The target is Peptidase M15.

Target sequence: MSFSPQEFACKCGKCGKGFAEMQPTLLSKLNQARQLAGVPFVITSAYRCEEHNRRVGGTPNSAHLRGYAVDIKIQNSMVAMSMLKAFISAGFNRIGYNSRTKFFHVDCDPSLPQNTFFDY

Starting nanobody (VHH), numbered sequentially rather than by an antibody scheme: EVQLVESGGGLVQPGRSLTLSCAASGFTSSADYMGWYRQAPGKQRELVAAIWDGEPFYADSVKGRFTISRDNAKNSIYLQMNSLRPEDTALYYCAAVFRSNPGEFYWGQGTQVTVSS

Predicted starting complex, target first:
Amino acid sequence: MSFSPQEFACKCGKCGKGFAEMQPTLLSKLNQARQLAGVPFVITSAYRCEEHNRRVGGTPNSAHLRGYAVDIKIQNSMVAMSMLKAFISAGFNRIGYNSRTKFFHVDCDPSLPQNTFFDY
Amino acid sequence: EVQLVESGGGLVQPGRSLTLSCAASGFTSSADYMGWYRQAPGKQRELVAAIWDGEPFYADSVKGRFTISRDNAKNSIYLQMNSLRPEDTALYYCAAVFRSNPGEFYWGQGTQVTVSS
Repeated sequence: MSFSPQEFACKCGKCGKGFAEMQPTLLSKLNQARQLAGVPFVITSAYRCEEHNRRVGGTPNSAHLRGYAVDIKIQNSMVAMSMLKAFISAGFNRIGYNSRTKFFHVDCDPSLPQNTFFDY
Repeated sequence: EVQLVESGGGLVQPGRSLTLSCAASGFTSSADYMGWYRQAPGKQRELVAAIWDGEPFYADSVKGRFTISRDNAKNSIYLQMNSLRPEDTALYYCAAVFRSNPGEFYWGQGTQVTVSS
């Protein structure tokens, strides 16, 4: 099943921003990754406005502020492996993992350090 | 070489309609994302409407007046612009990302839309 634009809305509930701020190259890599992974992608965060980014503890230079990033829920360890393989194959080279709250962060923000895997 | 060519722009009176077309050539795969952007003098380029993963999106300023449609066989998109207003005056660009090269964002040269009495 396809993603819908509403899945990318800022979670602040008031700025009205979302899909229009997402980078098309991120969106295309995300589509490719989902097809390769063969599992549902549940987006828990996409575009963040500056206020919301601060509220959730995001860094001032977060890729979410520029529409280059998504966070995707991890259901279990086998799904996590399928997702990780797909992210790499689709060309994501910035990947974060949060084992406590169970999500991957992926981004293709060219302004940030490349070829990195990071833990929260 | 991938090329995007816009057409259908022109000078029209307020309240009238125009249809913009964008034809892609030189591609080796279908487009995953196709969209219309516009830039008025002295302003930033802004998204007007897009189709991604089969779903249309519209900027708030054009909802209910503009309709985007797509011919997948030709990798072409159209923008039906109804009830045009002077503030719709801008250079309109077609843009695309193709499945075979998702890291590349291609732009057309633009077609001018001028809404004036």

Every structure here is computed, and every statement about binding is inferred from those structures rather than measured.

How does the nanobody respond to G103A, which adds a methyl group in CDR3?

It is more likely to bind, by the model, and this variant becomes the parent sequence for the next round. G103 only grazes the target's T25, while A103 grazes both T25 and K29. Nearby, the backbone of the binder's R99 gains a hydrogen bond to target Q32, and binder P102 stops resting on target S28. Since alanine adds so little contact itself, it may help by restricting the loop's shape.

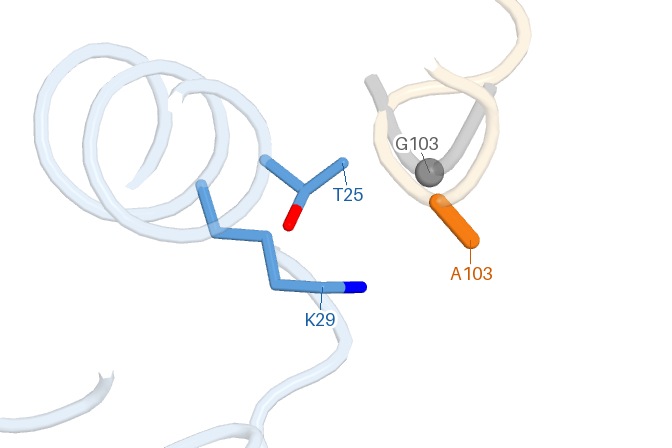
G103A beside target T25 and K29, with the old side chain in gray, the new one in orange and target residues in blue. Each close-up shows one of several predicted models, with close polar atoms joined by dashes; a bond that most other predictions lack is treated as absent in the text.

What happens when F57M replaces an aromatic ring in CDR2 with a flexible chain?

The calculation strongly disfavors it. The binder's F57 lies against the target's P5, F19 and A20, and with methionine the model cannot place the nanobody reliably. Both side chains are hydrophobic, so this patch probably needs the ring's broad, rigid face.

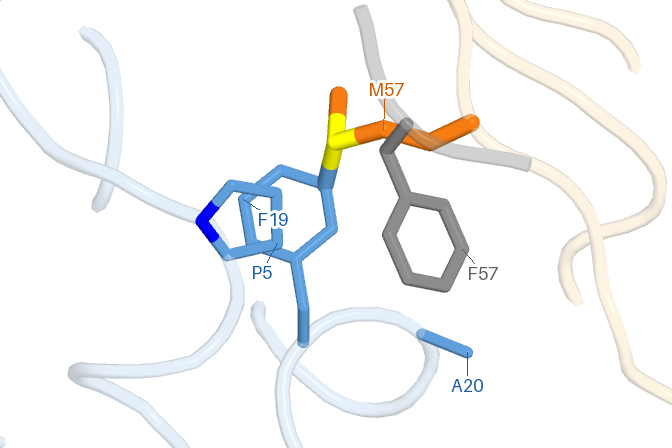
F57M with target P5, F19 and A20.

And what of F57V, which puts a small, branched side chain there?

This variant is far less likely to bind, by the model. No dependable complex emerges to replace the one in which phenylalanine covers target P5, F19 and A20. Valine is presumably too short to span them, and the parent sequence keeps F57.

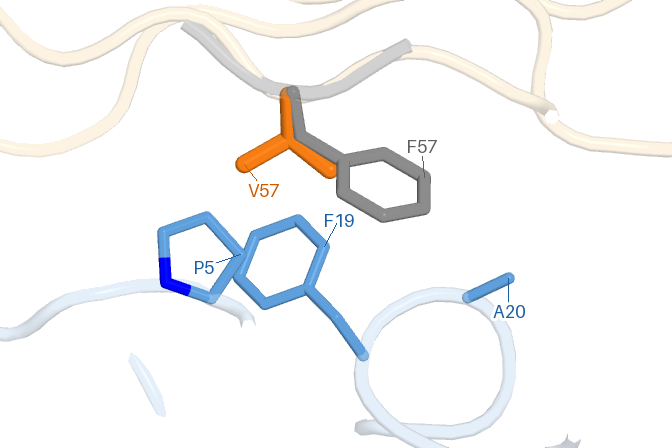
F57V laid onto the parent's pose, near target P5, F19 and A20.

Does it matter if E55Q removes a negative charge from CDR2?

Yes, the mutation is favored by the calculation and joins G103A in the parent sequence. E55 only brushes the target's F3 and P5, whereas Q55 hydrogen-bonds to the backbone of F3. Unlike glutamate, an amide can donate a hydrogen bond, which may explain the gain. It comes despite two losses: the bond from binder D32 to target N31, and the packing of binder P102 against target Q32.

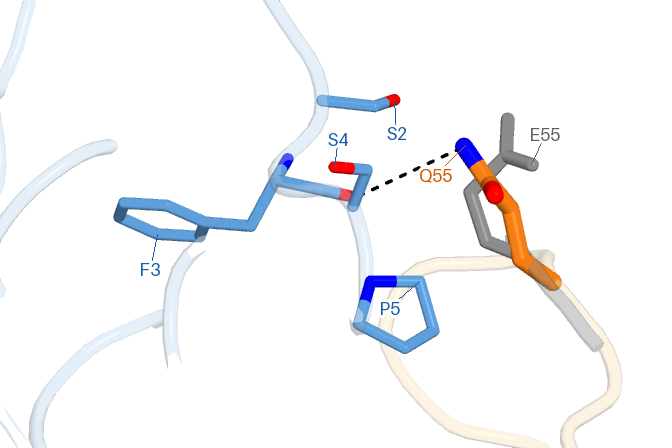
E55Q alongside target S2, F3, S4 and P5.

How does D53E+E104R fare, lengthening an acid in CDR2 and reversing a charge in CDR3?

The pair is disfavored by the calculation and is not kept. Like D53, E53 contacts the target's S2 and N31, bonds to the F3 backbone and forms a salt bridge with R34, and it adds packing against F3. Binder position 104 skims target T25 either way. The binder even regains the D32 bond to target N31 and the P102 contact with target S28. These contacts do not explain the decline, and neither mutation can be blamed alone.

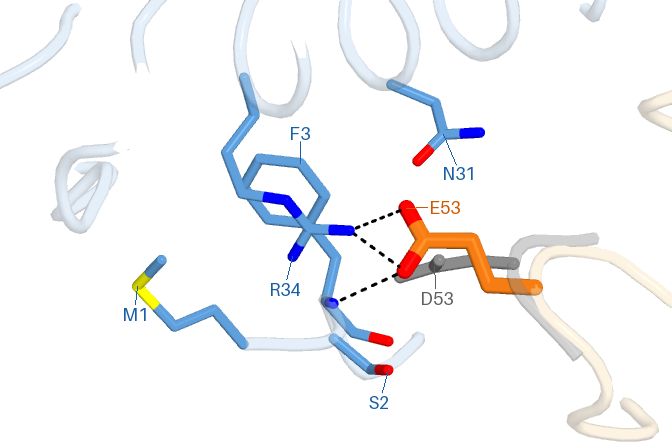
D53E among target M1, S2, F3, N31 and R34.

What follows when Y33E trades a CDR1 tyrosine for an acid?

By the model, binding becomes much less likely. Y33 sits against the target's P24 and L27, both nonpolar helix residues, and the glutamate variant has no trustworthy placement. Losing the ring and bringing a charge to that surface are both plausible costs.

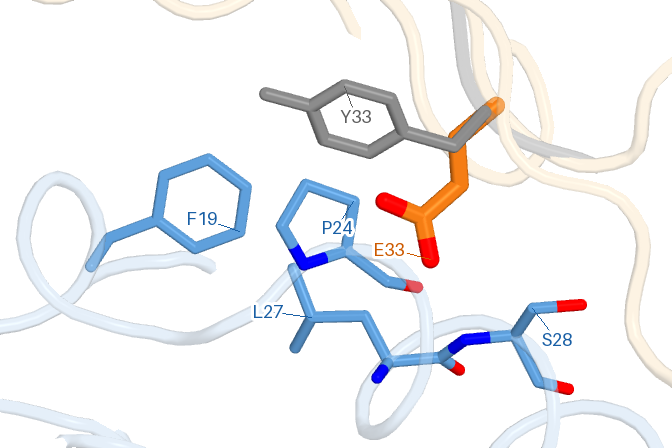
Y33E laid onto the parent's pose, with target F19, P24, L27 and S28.

What is the effect of D53Y, which brings an aromatic ring into CDR2?

It is heavily disfavored by the calculation. D53 pairs with the target's R34, hydrogen-bonds to the F3 backbone and touches S2 and N31. With tyrosine, the predicted arrangement becomes uncertain. The ring cannot form the salt bridge and may be too bulky for this polar site.

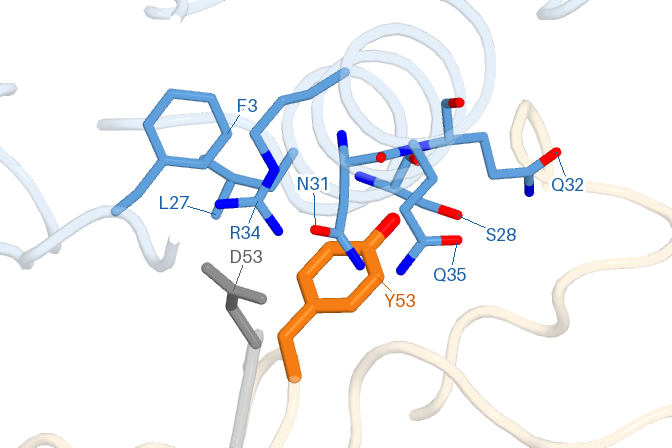
D53Y laid onto the parent's pose, near target residues including F3, N31 and R34.

Suppose D53G removes that side chain altogether: what then?

The nanobody is far less likely to bind, by the model, which finds no convincing way to seat it. Glycine has no carboxylate to offer the target's R34 or F3 backbone. Crowding cannot explain this result, so aspartate's own interactions probably matter, though added loop flexibility could contribute.

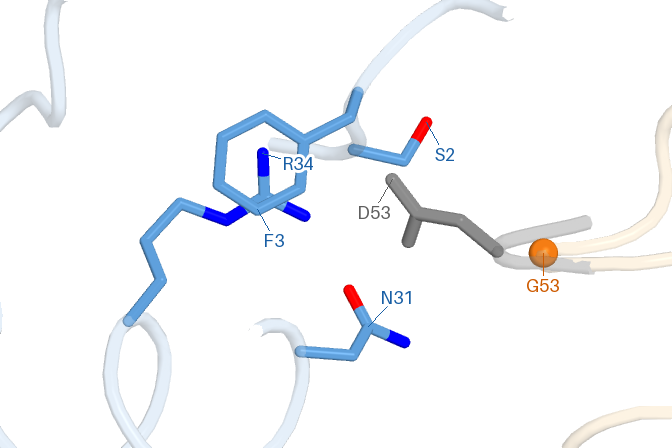
D53G with target S2, F3, N31 and R34.

Where does Y33N, a small neutral amide in CDR1, leave the design?

The calculation disfavors it by a wide margin. Tyrosine's contact with target P24 and L27 gives way to a complex that cannot be predicted with confidence. Because asparagine is uncharged, the missing ring is a likelier common cause for this result and Y33E than charge is.

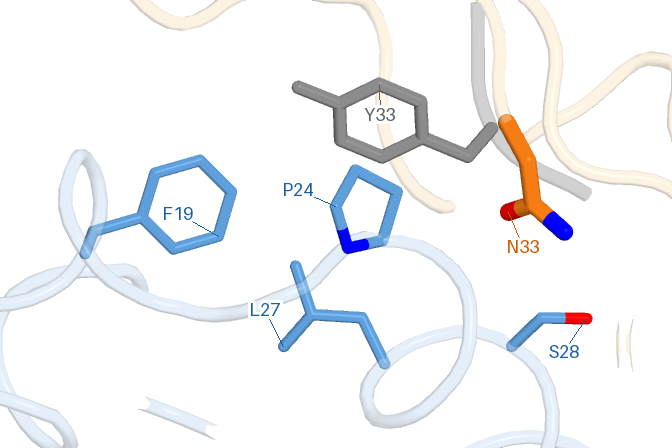
Y33N laid onto the parent's pose, beside target F19, P24, L27 and S28.

How does the model treat R99K, one positive residue for another in CDR3?

It rates the variant much less likely to bind. R99 hydrogen-bonds to the target's Q35 and, through its own backbone, to Q32, while K99 holds no lasting contact with the target. Keeping the charge is evidently not enough, and the loss of a backbone bond suggests that the loop shifts.

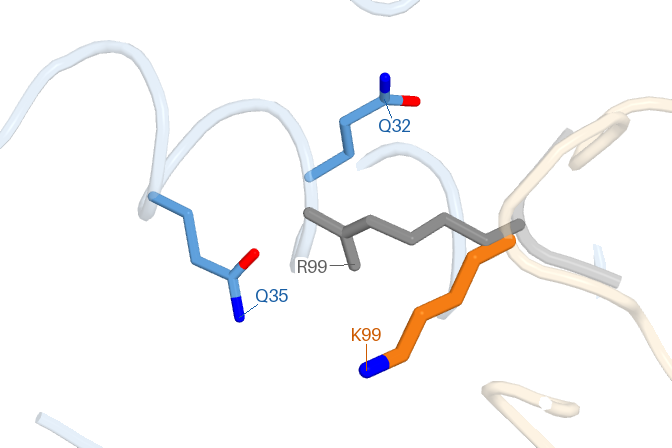
R99K near target Q32 and Q35.

What comes of enlarging a small CDR2 residue with A50V?

The mutation is disfavored by the calculation, so A50 stays. Alanine makes no consistent target contact, whereas valine reaches the target's F19, and binder D32 regains its bond to target N31. The added contacts do not account for the result, although a branched side chain might strain neighboring binder residues.

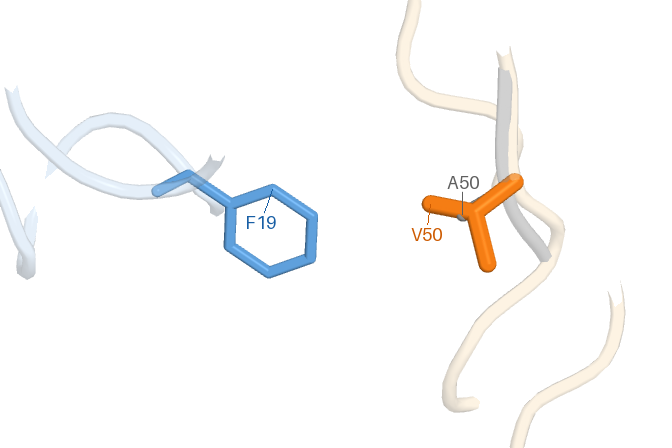
A50V next to target F19.

What happens when R99N+E104K changes two CDR3 positions together?

This variant is more likely to bind, by the model, and both mutations enter the parent sequence. N99 gives up arginine's bond to target Q35 but keeps the backbone bond to Q32, and K104, like E104, only skims target T25. Binder D32 recovers its bond to target N31, and binder P102 settles against target S28. Neither mutation is tested alone, so the credit cannot be divided. In this combination, at least, position 99 needs neither a positive charge nor the bond to target Q35.

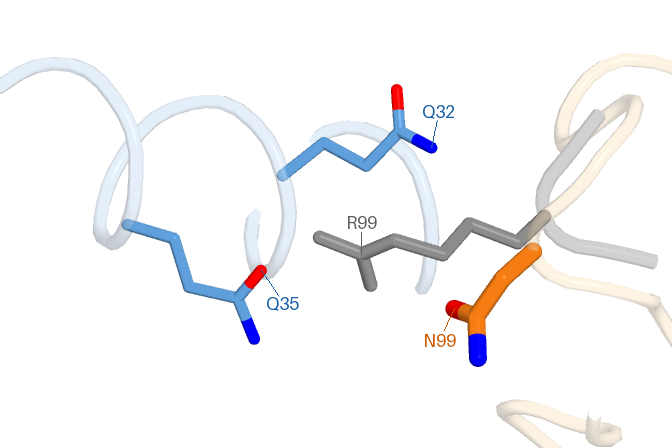
R99N with target Q32 and Q35.

How does D32H turn out, with an imidazole ring in place of a CDR1 acid?

It is sharply disfavored by the calculation. D32 nestles against the target's S28 and hydrogen-bonds to both S28 and N31, while the histidine variant yields no reliable complex. The larger ring probably cannot reproduce the geometry of a compact carboxylate against this helix.

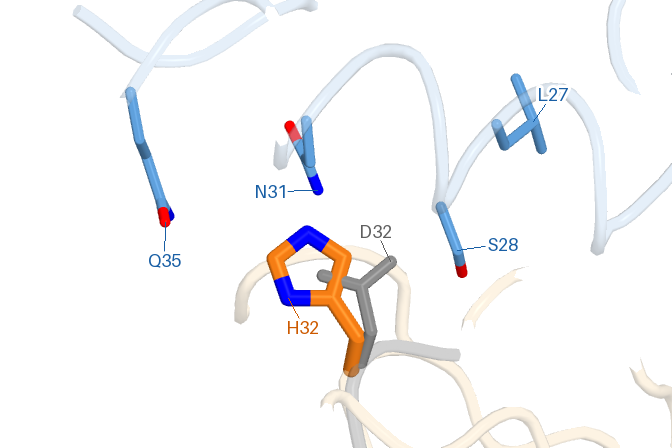
D32H laid onto the parent's pose, near target L27, S28, N31 and Q35.

What does Q55E do, returning glutamate to CDR2 in the present parent sequence?

It makes binding less likely, by the model, so Q55 stays. In this parent, glutamine only brushes the target's F3 and P5, without its earlier hydrogen bond, and glutamate brushes F3 alone. That small difference explains little, but both rounds at this position favor the neutral amide.

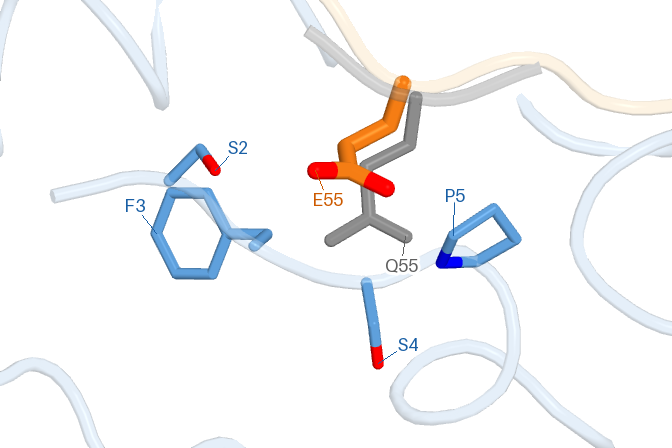
Q55E alongside target S2, F3, S4 and P5.

How is Y33W received, keeping CDR1 aromatic with a larger ring system?

The calculation strongly disfavors it. Where tyrosine fits against target P24 and L27, tryptophan leaves the nanobody's position unresolved. Together with Y33E and Y33N, this suggests that the site depends on tyrosine's size and shape, beyond aromatic character alone.

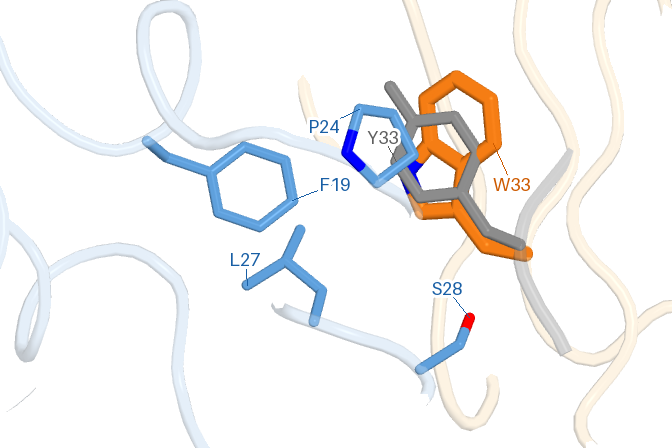
Y33W laid onto the parent's pose, with target F19, P24, L27 and S28.

What results from F57I+A103G, an aliphatic residue in CDR2 plus glycine restored in CDR3?

The variant is far less likely to bind, by the model. In the parent, F57 covers target P5, F19 and A20, and A103 grazes target T25 and K29, but the double mutant has no credible placement. Both mutations may contribute, since other replacements of F57 fare badly and the first round favors alanine over glycine at 103.

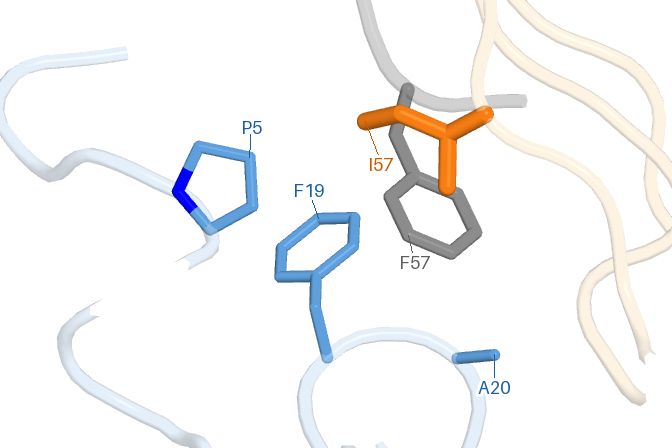
F57I beside target P5, F19 and A20.

How does D53Y fare in CDR2 now that the parent sequence also carries Q55, N99 and K104?

Once again it is heavily disfavored by the calculation. Here D53 touches the target's S2, bonds to the F3 backbone and pairs with R34, and tyrosine again leaves the complex ill defined. The intervening mutations do not appear to relieve the need for this acid.

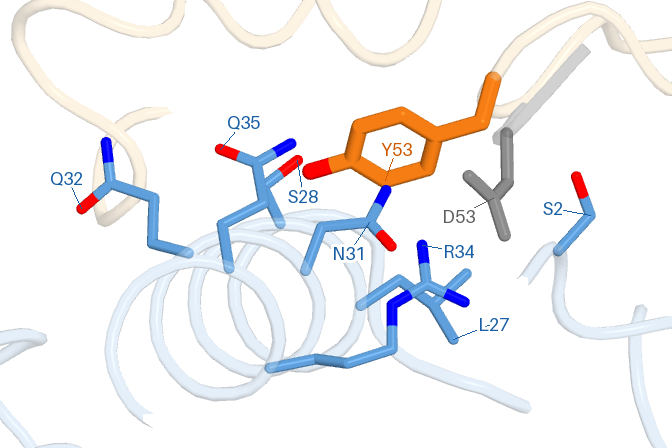
D53Y laid onto the parent's pose, near target residues including S2, N31 and R34.

The best design of the series carries E55Q+R99N+G103A+E104K. By the model it is far more likely to bind than the starting nanobody, and its interface is predicted with moderate confidence.

Its sequence is: EVQLVESGGGLVQPGRSLTLSCAASGFTSSADYMGWYRQAPGKQRELVAAIWDGQPFYADSVKGRFTISRDNAKNSIYLQMNSLRPEDTALYYCAAVFNSNPAKFYWGQGTQVTVSS

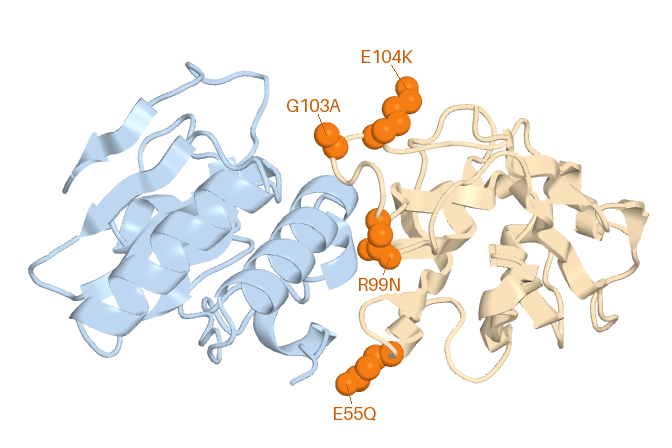
The whole final complex, with the target in pale blue, the binder in pale orange and the side chains that differ from the start as orange spheres.

Against this target, the predictions favor closely fitted aromatic residues on its nonpolar helical surface. The binder's F57 covers target P5, F19 and A20, and its Y33 covers target P24 and L27. Binder W52 lies against target F3, F8, F19, L27 and N31, and binder L47, V97, P102 and F105 add further packing, though no round tests these positions.

Around that core, the predictions favor short acids: binder D32 for target S28 and N31, and binder D53 for target R34 and the F3 backbone. At the binder's edges they prefer glutamine at 55, alanine at 103, and N99 together with K104, with the backbone of position 99 still bonded to target Q32.

The mutations to avoid, by the model, are those that resize or remove the binder's ring at 33, swap F57 for a nonaromatic residue, or replace either aspartate with a ring, along with D53G. Even the conservative-looking R99K, and A50V with its added contact, are disfavored, so neither similar chemistry nor extra contact is enough to make predicted binding more likely.